Antibody changes against a Bradyrhizobium DUF6538 domain-containing protein

The target, a DUF6538 domain-containing protein from Bradyrhizobium: MHTMPYLIKNPAGTWCVQRKVPEKLQAAVARILGGKKPTQVYLKKSLATKDRREATRRAPHALADIDRTALAWFLVR

The starting antibody Fv, numbered sequentially along each chain: VH: QVQLVQSGAEVKKPGSSVKVSCKASGGTFNTYLYSWVRQAPGQGLEWMGGIIPIFEAANYAQKFQGRVTITADESTSTAYMELSSLRSEDTAVYYCARARIGPPLRLGGFDVWGQGTLVTVSS VL: AIRMTQSPSSVSASVGDRVTITCRASQGIDDYLAWYQQKPGRAPKLLISTASTLQSGVPSRFSGGGSGRGFTLTISSLQLEDFATYYCQQHYTAGYTFGQGTKVEIK

Structure prediction before any mutation:
């Protein structure tokens, strides 16, 4: 099946984009975000729309936001 | 020069709700942890909850779970805290504060604070 | 939630004194410990983050130490402007709990 793996719908029917967190960092992200699970597998951003076509138009900018955040959070020296 | 400017003081009756705003200026909004911390007269600091706006990832202290809602609006760089079912013991100064998350996932302390919003709950 | 316990609750001191405040966490928090100063009617001010990292503009007479569960804030030579209440806070995990505070008063 051909899919757009970065594009998902949340339980409320709103489209989101997601990026996988590197495995070694998933526990640290969960600790900061305070989720119920011990690891956070994905960083997710709402596209604030239930319309798939509008979601597709918004996705590139939202993914760039996640990628900038990941660079700022994960860049190790 | 990052600033957090909060909405003005409020007087409320028991059983009502209050919504306090916190507008950020002078920096990136959506990648910081924005938190709400309250202080009752003569008492210590109490963390209520916080949000990372880019992910709408809110977390709440157990004491306030079910009564507090924290939201953020990226377009106006503003965080909000709403506390419902107010009681007289909710009389306090409510602060917003932010913390940086830097590499590798090192959360800092709250380096910028709002001026505080006095909320008085009385009949 | 991680409990943070400060001691002492208050200290009476004179200008020039060395003051040490301790903070204990109910579990290990690595070095994710902050110290704040608060004067009456004002918002708290971050002095130290990550146990020992002095914030910009904070006088060098302030220093922090410790890791794991036990931490200290030291003021090497107390000044008039240092009479305030001091709070520790864990910034390790969501819950971001404060200690109960230590009031530093003029003797």
């Amino acid at each position: 099946m051909h899919t757009m793996p970065y594009l998902i719908k949340n339980p409320a029917g709103t489209w989101c984009v997601q990026r996988k967190v590197p495995e070694k960092l998933q526990a640290a992200v969960a600790r900061i975000l305070g989720g119920k699970k011990p690891t956070q597998v994905y960083l997710k951003k709402s596209l604030a729309t239930k319309d798939r076509r509008e979601a597709t138009r918004r996705a590139p900018h939202a993914l760039a936001d996640i990628d900038r955040t990941a660079l700022a959070w994960f860049l190790v020296r | 020069q990052v600033q957090l400017v909060q909405s003005g003081a409020e007087v409320k009756k028991p059983g009502s709700s209050v919504k306090v705003s916190c507008k950020a200026s002078g920096g990136t909004f959506n990648t910081y942890l924005y938190s709400w911390v309250r202080q009752a007269p003569g008492q210590g600091l109490e963390w209520m909850g916080g949000i990372i706006p880019i992910f709408e990832a809110a977390n709440y202290a157990q004491k306030f779970q079910g009564r507090v809602t924290i939201t953020a609006d990226e377009s106006t760089s503003t965080a909000y805290m709403e506390l419902s079912s107010l009681r007289s013991e909710d009389t306090a100064v409510y602060y917003c504060a932010r913390a940086r998350i830097g590499p590798p996932l090192r959360l800092g302390g709250f380096d910028v604070w709002g001026q505080g919003t006095l909320v008085t709950v009385s009949s | 939630a991680i409990r943070m316990t400060q001691s002492p609750s208050s200290v009476s001191a004179s200008v020039g004194d060395r003051v040490t405040i301790t903070c204990r966490a109910s579990q290990g928090i690595d070095d994710y410990l902050a110290w704040y100063q608060q004067k009456p009617g004002r918002a708290p001010k971050l002095l130290i983050s990550t146990a020992s990292t002095l914030q910009s503009g904070v006088p060098s007479r302030f220093s922090g130490g410790g890791s794991g569960r036990g931490f200290t804030l030291t003021i090497s030579s107390l000044q008039l402007e240092d009479f305030a209440t001091y709070y520790c806070q864990q910034h390790y995990t969501a819950g971001y709990t404060f200690g109960q505070g230590t009031k530093v008063e003029i003797k």

Every structure and outcome here is a computed prediction, and none has been measured.

Is the binder predicted to be weaker or stronger with light-chain A94S? Stronger, so this variant becomes the running best. In CDR-L3, A94 makes a backbone-to-backbone hydrogen bond with target R31, whereas the slightly more polar serine only grazes target R31 and G34. Hydrogen bonds from light-chain T93 and Y96 to the backbone of target R31 and I32 also disappear, so the contacts do not explain the gain.

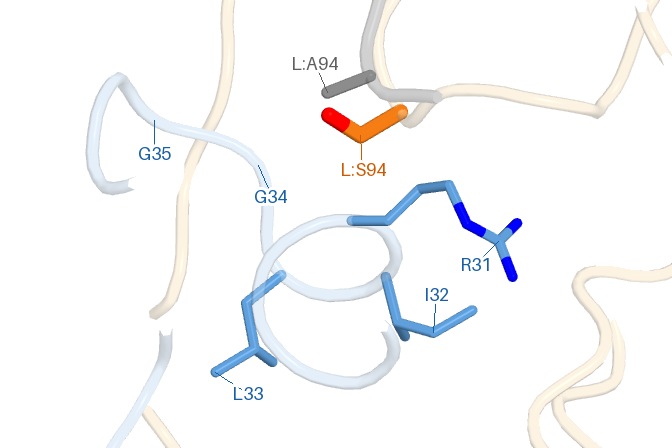
Light-chain A94S near target R31, I32 and G34, with the old side chain gray, the new one orange and target residues blue. The close-ups each come from a single predicted structure, whose polar contacts are dashed; the text goes by what most predictions agree on, which may be fewer bonds.

Would the binder be expected to bind better or worse after heavy-chain I101L? Far worse, and the change is discarded. In CDR-H3, I101 rests against target I32 and W73, but with leucine no reliable complex emerges. The two side chains are equally large and both hydrophobic, which suggests that the position of the branch matters here.

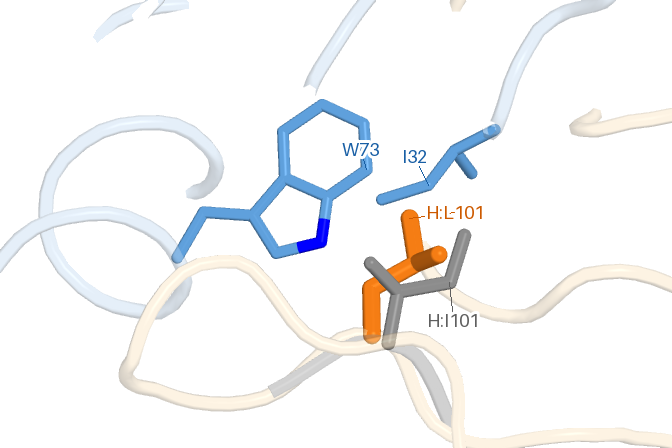
Heavy-chain I101L beside target I32 and W73.

Assume heavy-chain I54S is introduced. Is binding predicted to drop? Yes, it is, and isoleucine stays. This CDR-H2 residue lies against target D65, while serine instead forms a hydrogen bond with target T69. An added hydrogen bond is not automatically a gain: this one probably cannot repay the loss of a larger, well-fitted nonpolar surface.

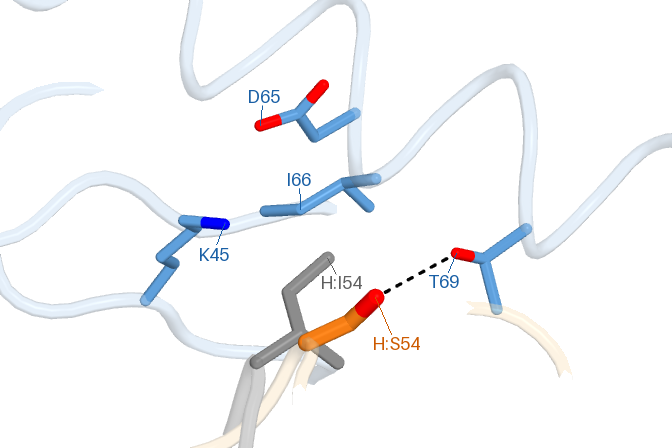
Heavy-chain I54S among target K45, D65, I66 and T69.

Should I expect heavy-chain R106W to boost binding? No, expect a decline, which leaves the running best unchanged. The CDR-H3 arginine has no lasting contact with the target, while tryptophan reaches target L25, A28, I32, W73 and V76. The binder shifts, however. Heavy-chain P103 and light-chain Y32 gain contacts, but heavy-chain I52 loses target W73 and heavy-chain L105 loses target V29. The large ring may win its place by unsettling residues that already fit.

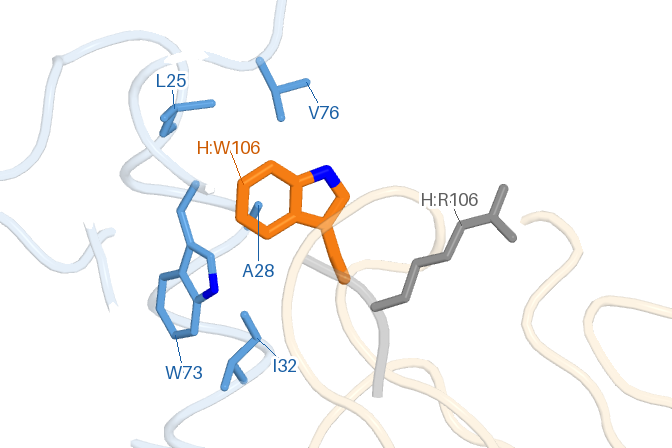
Heavy-chain R106W with target L25, A28, I32, W73 and V76.

Is the binder predicted to be weaker or stronger with heavy-chain E56Y? Neither, and the change is not kept. The CDR-H2 glutamate only brushes target S46, and tyrosine finds no consistent partner. Heavy-chain N59 gains a hydrogen bond to the backbone of target L33, with no evident benefit. Position 56 seems too peripheral for either a charge or a ring to count.

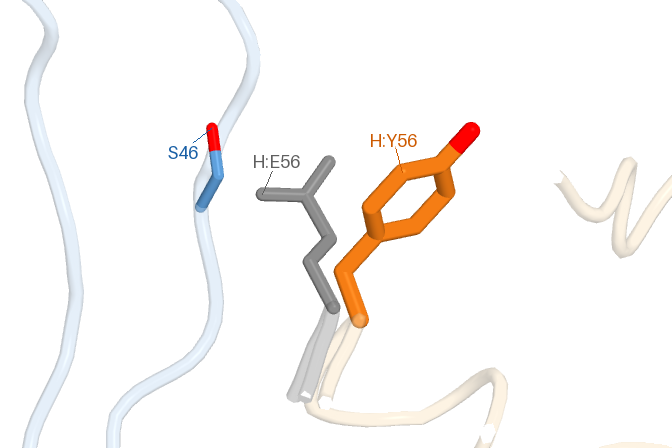
Heavy-chain E56Y near target S46.

Would the binder be expected to bind better or worse after heavy-chain L105Y? Worse, so leucine remains. In CDR-H3, L105 nestles among target L25, A28, V29, W73 and F74, a hydrophobic patch of helical residues, and its backbone forms a hydrogen bond with that of target W73. Tyrosine keeps all of this and adds target I32, so the contacts alone do not account for the loss. Perhaps its rigid ring and polar hydroxyl suit the patch poorly.

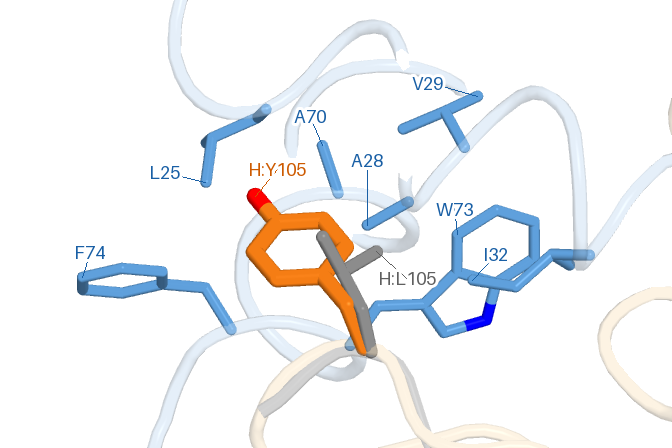
Heavy-chain L105Y among target L25, A28, V29, I32, W73 and F74.

Assume heavy-chain I54H is introduced. Is binding predicted to drop? Yes, steeply, and the variant is set aside. Isoleucine meets target D65, and although histidine might seem a natural partner for an acid, the binder no longer settles into a dependable position. With serine also losing ground, this CDR-H2 site appears to prefer an aliphatic side chain to a polar one, small or large.

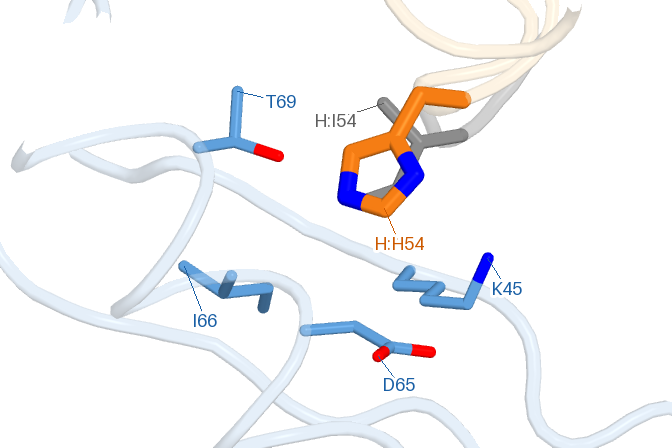
Heavy-chain I54H among target K45, D65, I66 and T69.

Should I expect heavy-chain L105D to boost binding? No, expect a sharp decline, so the running best stands. Aspartate holds none of leucine's contacts with the hydrophobic patch, and the backbone hydrogen bond to target W73 goes too. The binder shifts, and new contacts from heavy-chain N59 and P103 do not compensate. Burying a charge among nonpolar side chains is costly, which is probably why this residue disengages.

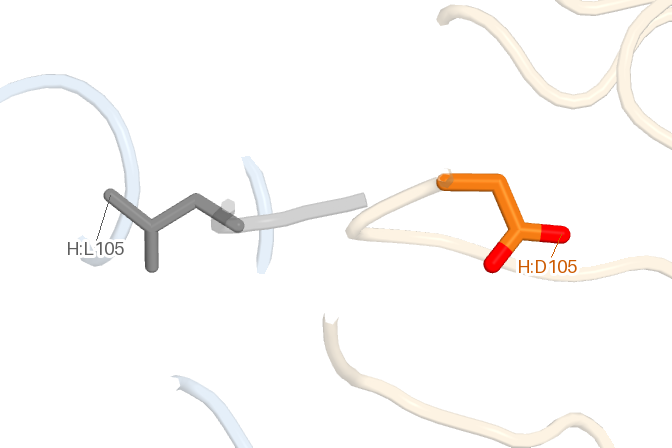
Heavy-chain L105D, with the old binder laid onto the new pose and no target residue close enough to draw.

Is the binder predicted to be weaker or stronger with heavy-chain L107I? Neither, so leucine is retained. This CDR-H3 residue goes from skimming target I32 to sitting firmly against it, and heavy-chain N59 again bonds to the backbone of target L33. Either aliphatic shape seems adequate here, unlike at heavy-chain position 101.

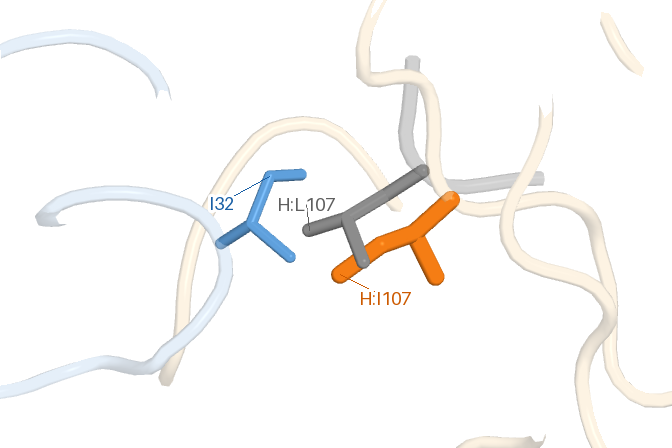
Heavy-chain L107I beside target I32.

Would the binder be expected to bind better or worse after heavy-chain T31I? Neither, it should be similar, and threonine stays. Both side chains at this CDR-H1 position touch target T69. The variant adds hydrogen bonds from the backbone of heavy-chain I31 to target W73 and from heavy-chain N59 to the backbone of target L33, without a net gain. Threonine and isoleucine both branch next to the backbone, which may make them interchangeable here.

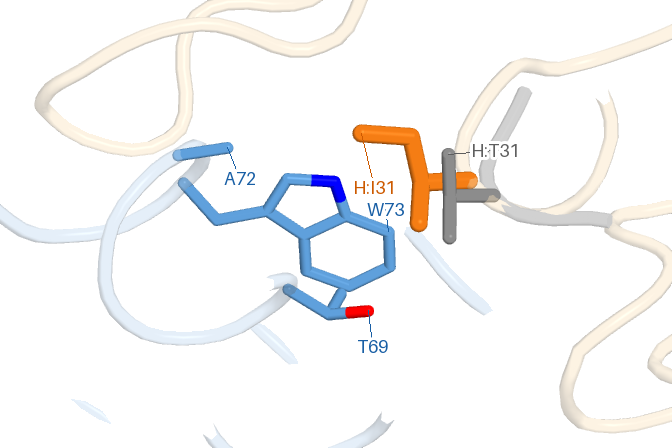
Heavy-chain T31I near target T69, A72 and W73.

Assume light-chain T93L is introduced. Is binding predicted to drop? No, it is predicted to stay level, and the change is not adopted. The CDR-L3 threonine is in marginal contact with target R31, whereas leucine meets target R68 as the binder shifts. Heavy-chain A57 now reaches target F74, and heavy-chain P104 reaches target L43. This looks like one arrangement traded for another of similar worth.

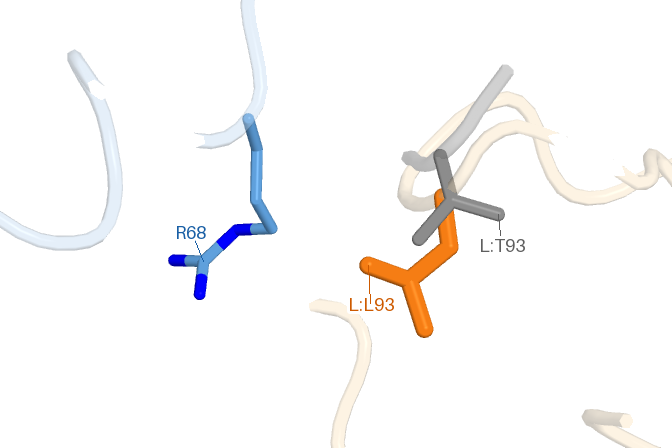
Light-chain T93L beside target R68, with the old binder laid onto the new pose.

Should I expect heavy-chain N59Y to boost binding? No, expect a large decline, so asparagine is kept. In CDR-H2, N59 lightly touches target L33 and G34, while tyrosine presses against that glycine. Closer contact does not explain such a loss, but a bulky ring may crowd a loop whose backbone a small amide can reach with hydrogen bonds.

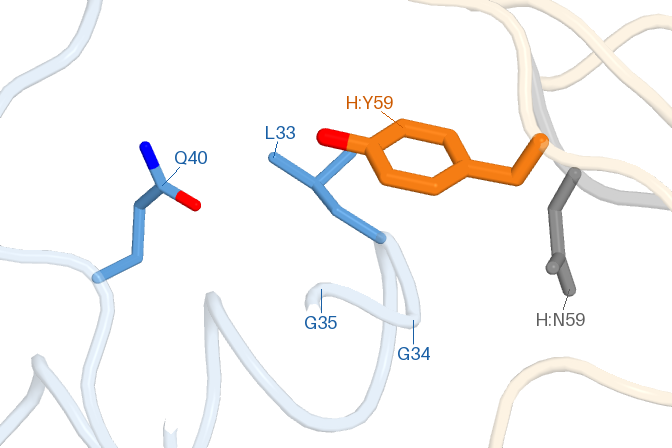
Heavy-chain N59Y near target L33, G34, G35 and Q40.

Is the binder predicted to be weaker or stronger with heavy-chain I101A? Much weaker, and the variant is dropped. Alanine removes most of the side chain that meets target I32 and W73, and no trustworthy complex is predicted. Since leucine fares badly too, this site probably needs both the bulk and the shape of isoleucine.

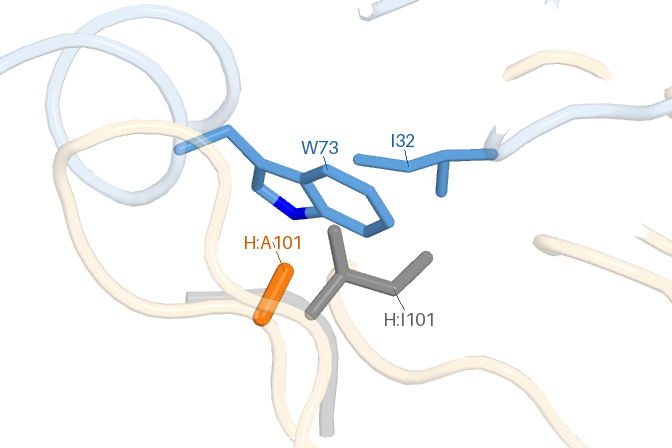
Heavy-chain I101A beside target I32 and W73.

Would the binder be expected to bind better or worse after heavy-chain L105M? Better, and it joins light-chain A94S in the running best. Methionine keeps target A28, V29, W73 and F74 and the backbone hydrogen bond, while giving up target L25 for I32. The backbone of heavy-chain T31 also bonds to target W73. Tyrosine reaches target I32 as well, so that contact alone is an unlikely cause. More plausibly, a flexible nonpolar chain molds to the patch better than branched leucine, a stiff ring or a charge.

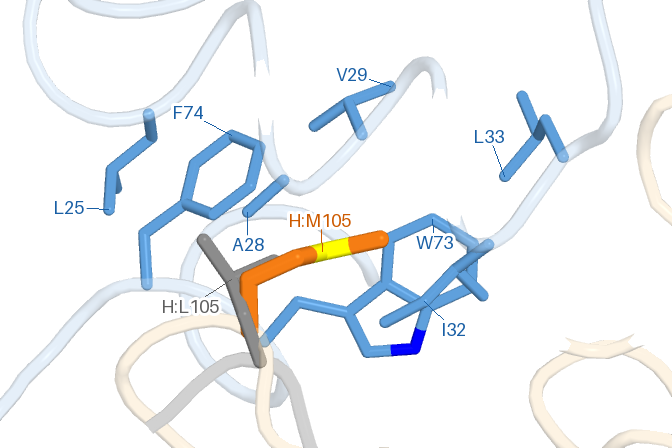
Heavy-chain L105M among target L25, A28, V29, I32, W73 and F74.

Assume heavy-chain G102S is introduced. Is binding predicted to drop? No, it should hold steady, and glycine stays. Either residue at this CDR-H3 position makes only faint contact with target A72 and W73, though with serine the neighboring heavy-chain P103 settles against both. There seems to be room for a small side chain but little reward for it.

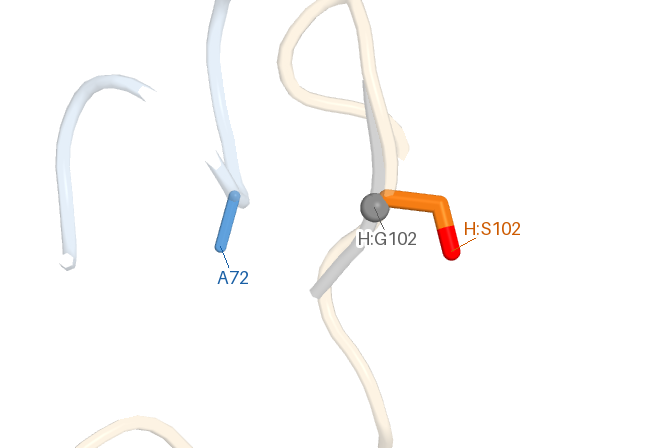
Heavy-chain G102S near target A72.

Should I expect heavy-chain Y34I to boost binding? Yes, a boost is predicted, and the change enters the running best. Neither tyrosine nor isoleucine at this CDR-H1 position keeps contact with the target. Elsewhere, heavy-chain I54 gains contact with target K45, while heavy-chain N59 and light-chain T93 form hydrogen bonds to the backbone of target G34 and R31, respectively. The effect is presumably indirect, perhaps through the way the smaller side chain supports the binding loops.

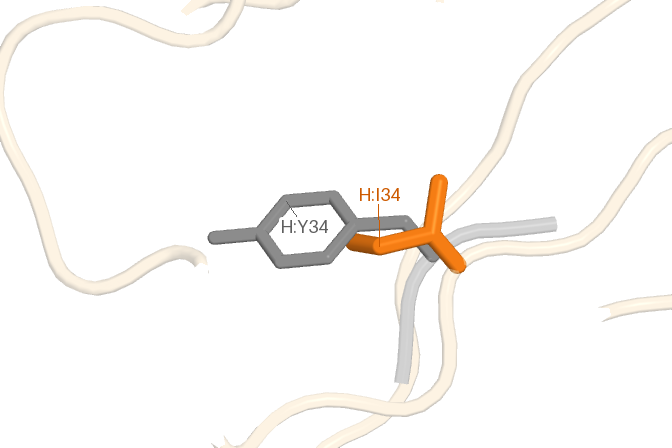
Heavy-chain Y34I, with no target residue close enough to draw.

Is the binder predicted to be weaker or stronger with heavy-chain P103A? Far weaker, so proline is kept. In CDR-H3, P103 lies along target F74, L75 and V76. With alanine, the binder adopts a different position and this residue merely grazes target L33. Proline likely supplies both a nonpolar surface and the stiffness that holds the loop in shape.

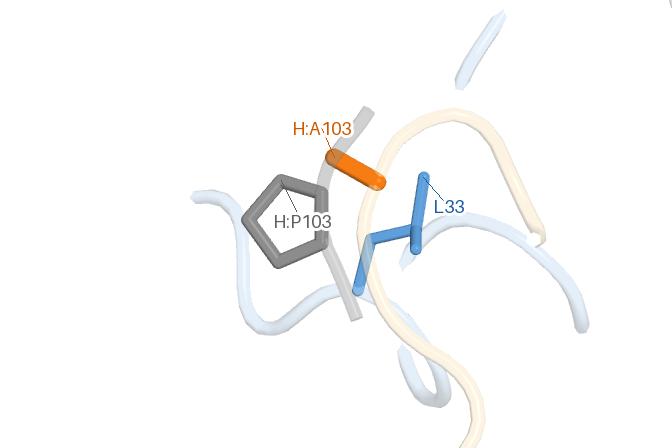
Heavy-chain P103A near target L33, with the old binder laid onto the new pose.

The best design overall combines light-chain A94S with heavy-chain Y34I/L105M. It has a confidently modelled interface and is predicted to bind far better than the starting antibody.

Its sequence is: VH: QVQLVQSGAEVKKPGSSVKVSCKASGGTFNTYLISWVRQAPGQGLEWMGGIIPIFEAANYAQKFQGRVTITADESTSTAYMELSSLRSEDTAVYYCARARIGPPMRLGGFDVWGQGTLVTVSS VL: AIRMTQSPSSVSASVGDRVTITCRASQGIDDYLAWYQQKPGRAPKLLISTASTLQSGVPSRFSGGGSGRGFTLTISSLQLEDFATYYCQQHYTSGYTFGQGTKVEIK

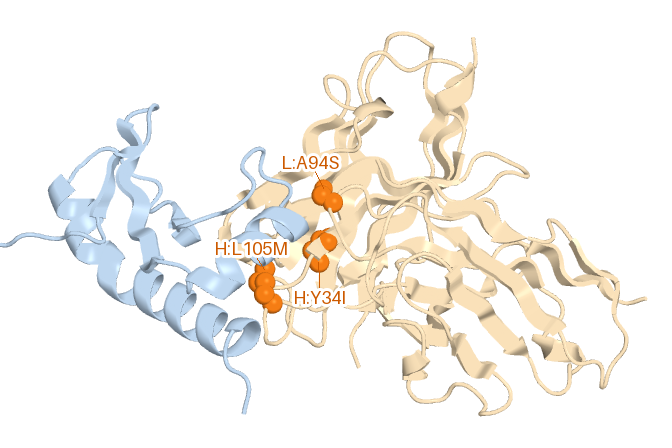
The whole final complex, with the target pale blue, the binder pale orange and side chains that differ from the start as orange spheres.

Against this target, the predictions favor nonpolar side chains of well-matched shape around target I32, W73 and F74. Heavy-chain CDR-H3 supplies isoleucine at 101, proline at 103 and flexible methionine at 105. Heavy-chain CDR-H2 does best with isoleucine at 54, against target K45 and D65, and compact asparagine at 59, beside target G34. Heavy-chain F55, lying between the target's strand and helices, and the salt bridge from heavy-chain E74 to target K45 also belong to the interface, though neither residue is varied.

Light-chain Y92, T93, S94 and Y96 secure the edge with backbone-mediated hydrogen bonds to target R31 and I32. Serine is favored over alanine at light-chain 94, and isoleucine over tyrosine at heavy-chain 34, away from the target.

In the heavy chain, the predictions argue against a charge at 105, polar residues at 54, bulky rings at 59, 105 or 106, and shrinking or reshaping I101 or P103. Extra contacts alone are a poor guide to which variant they favor.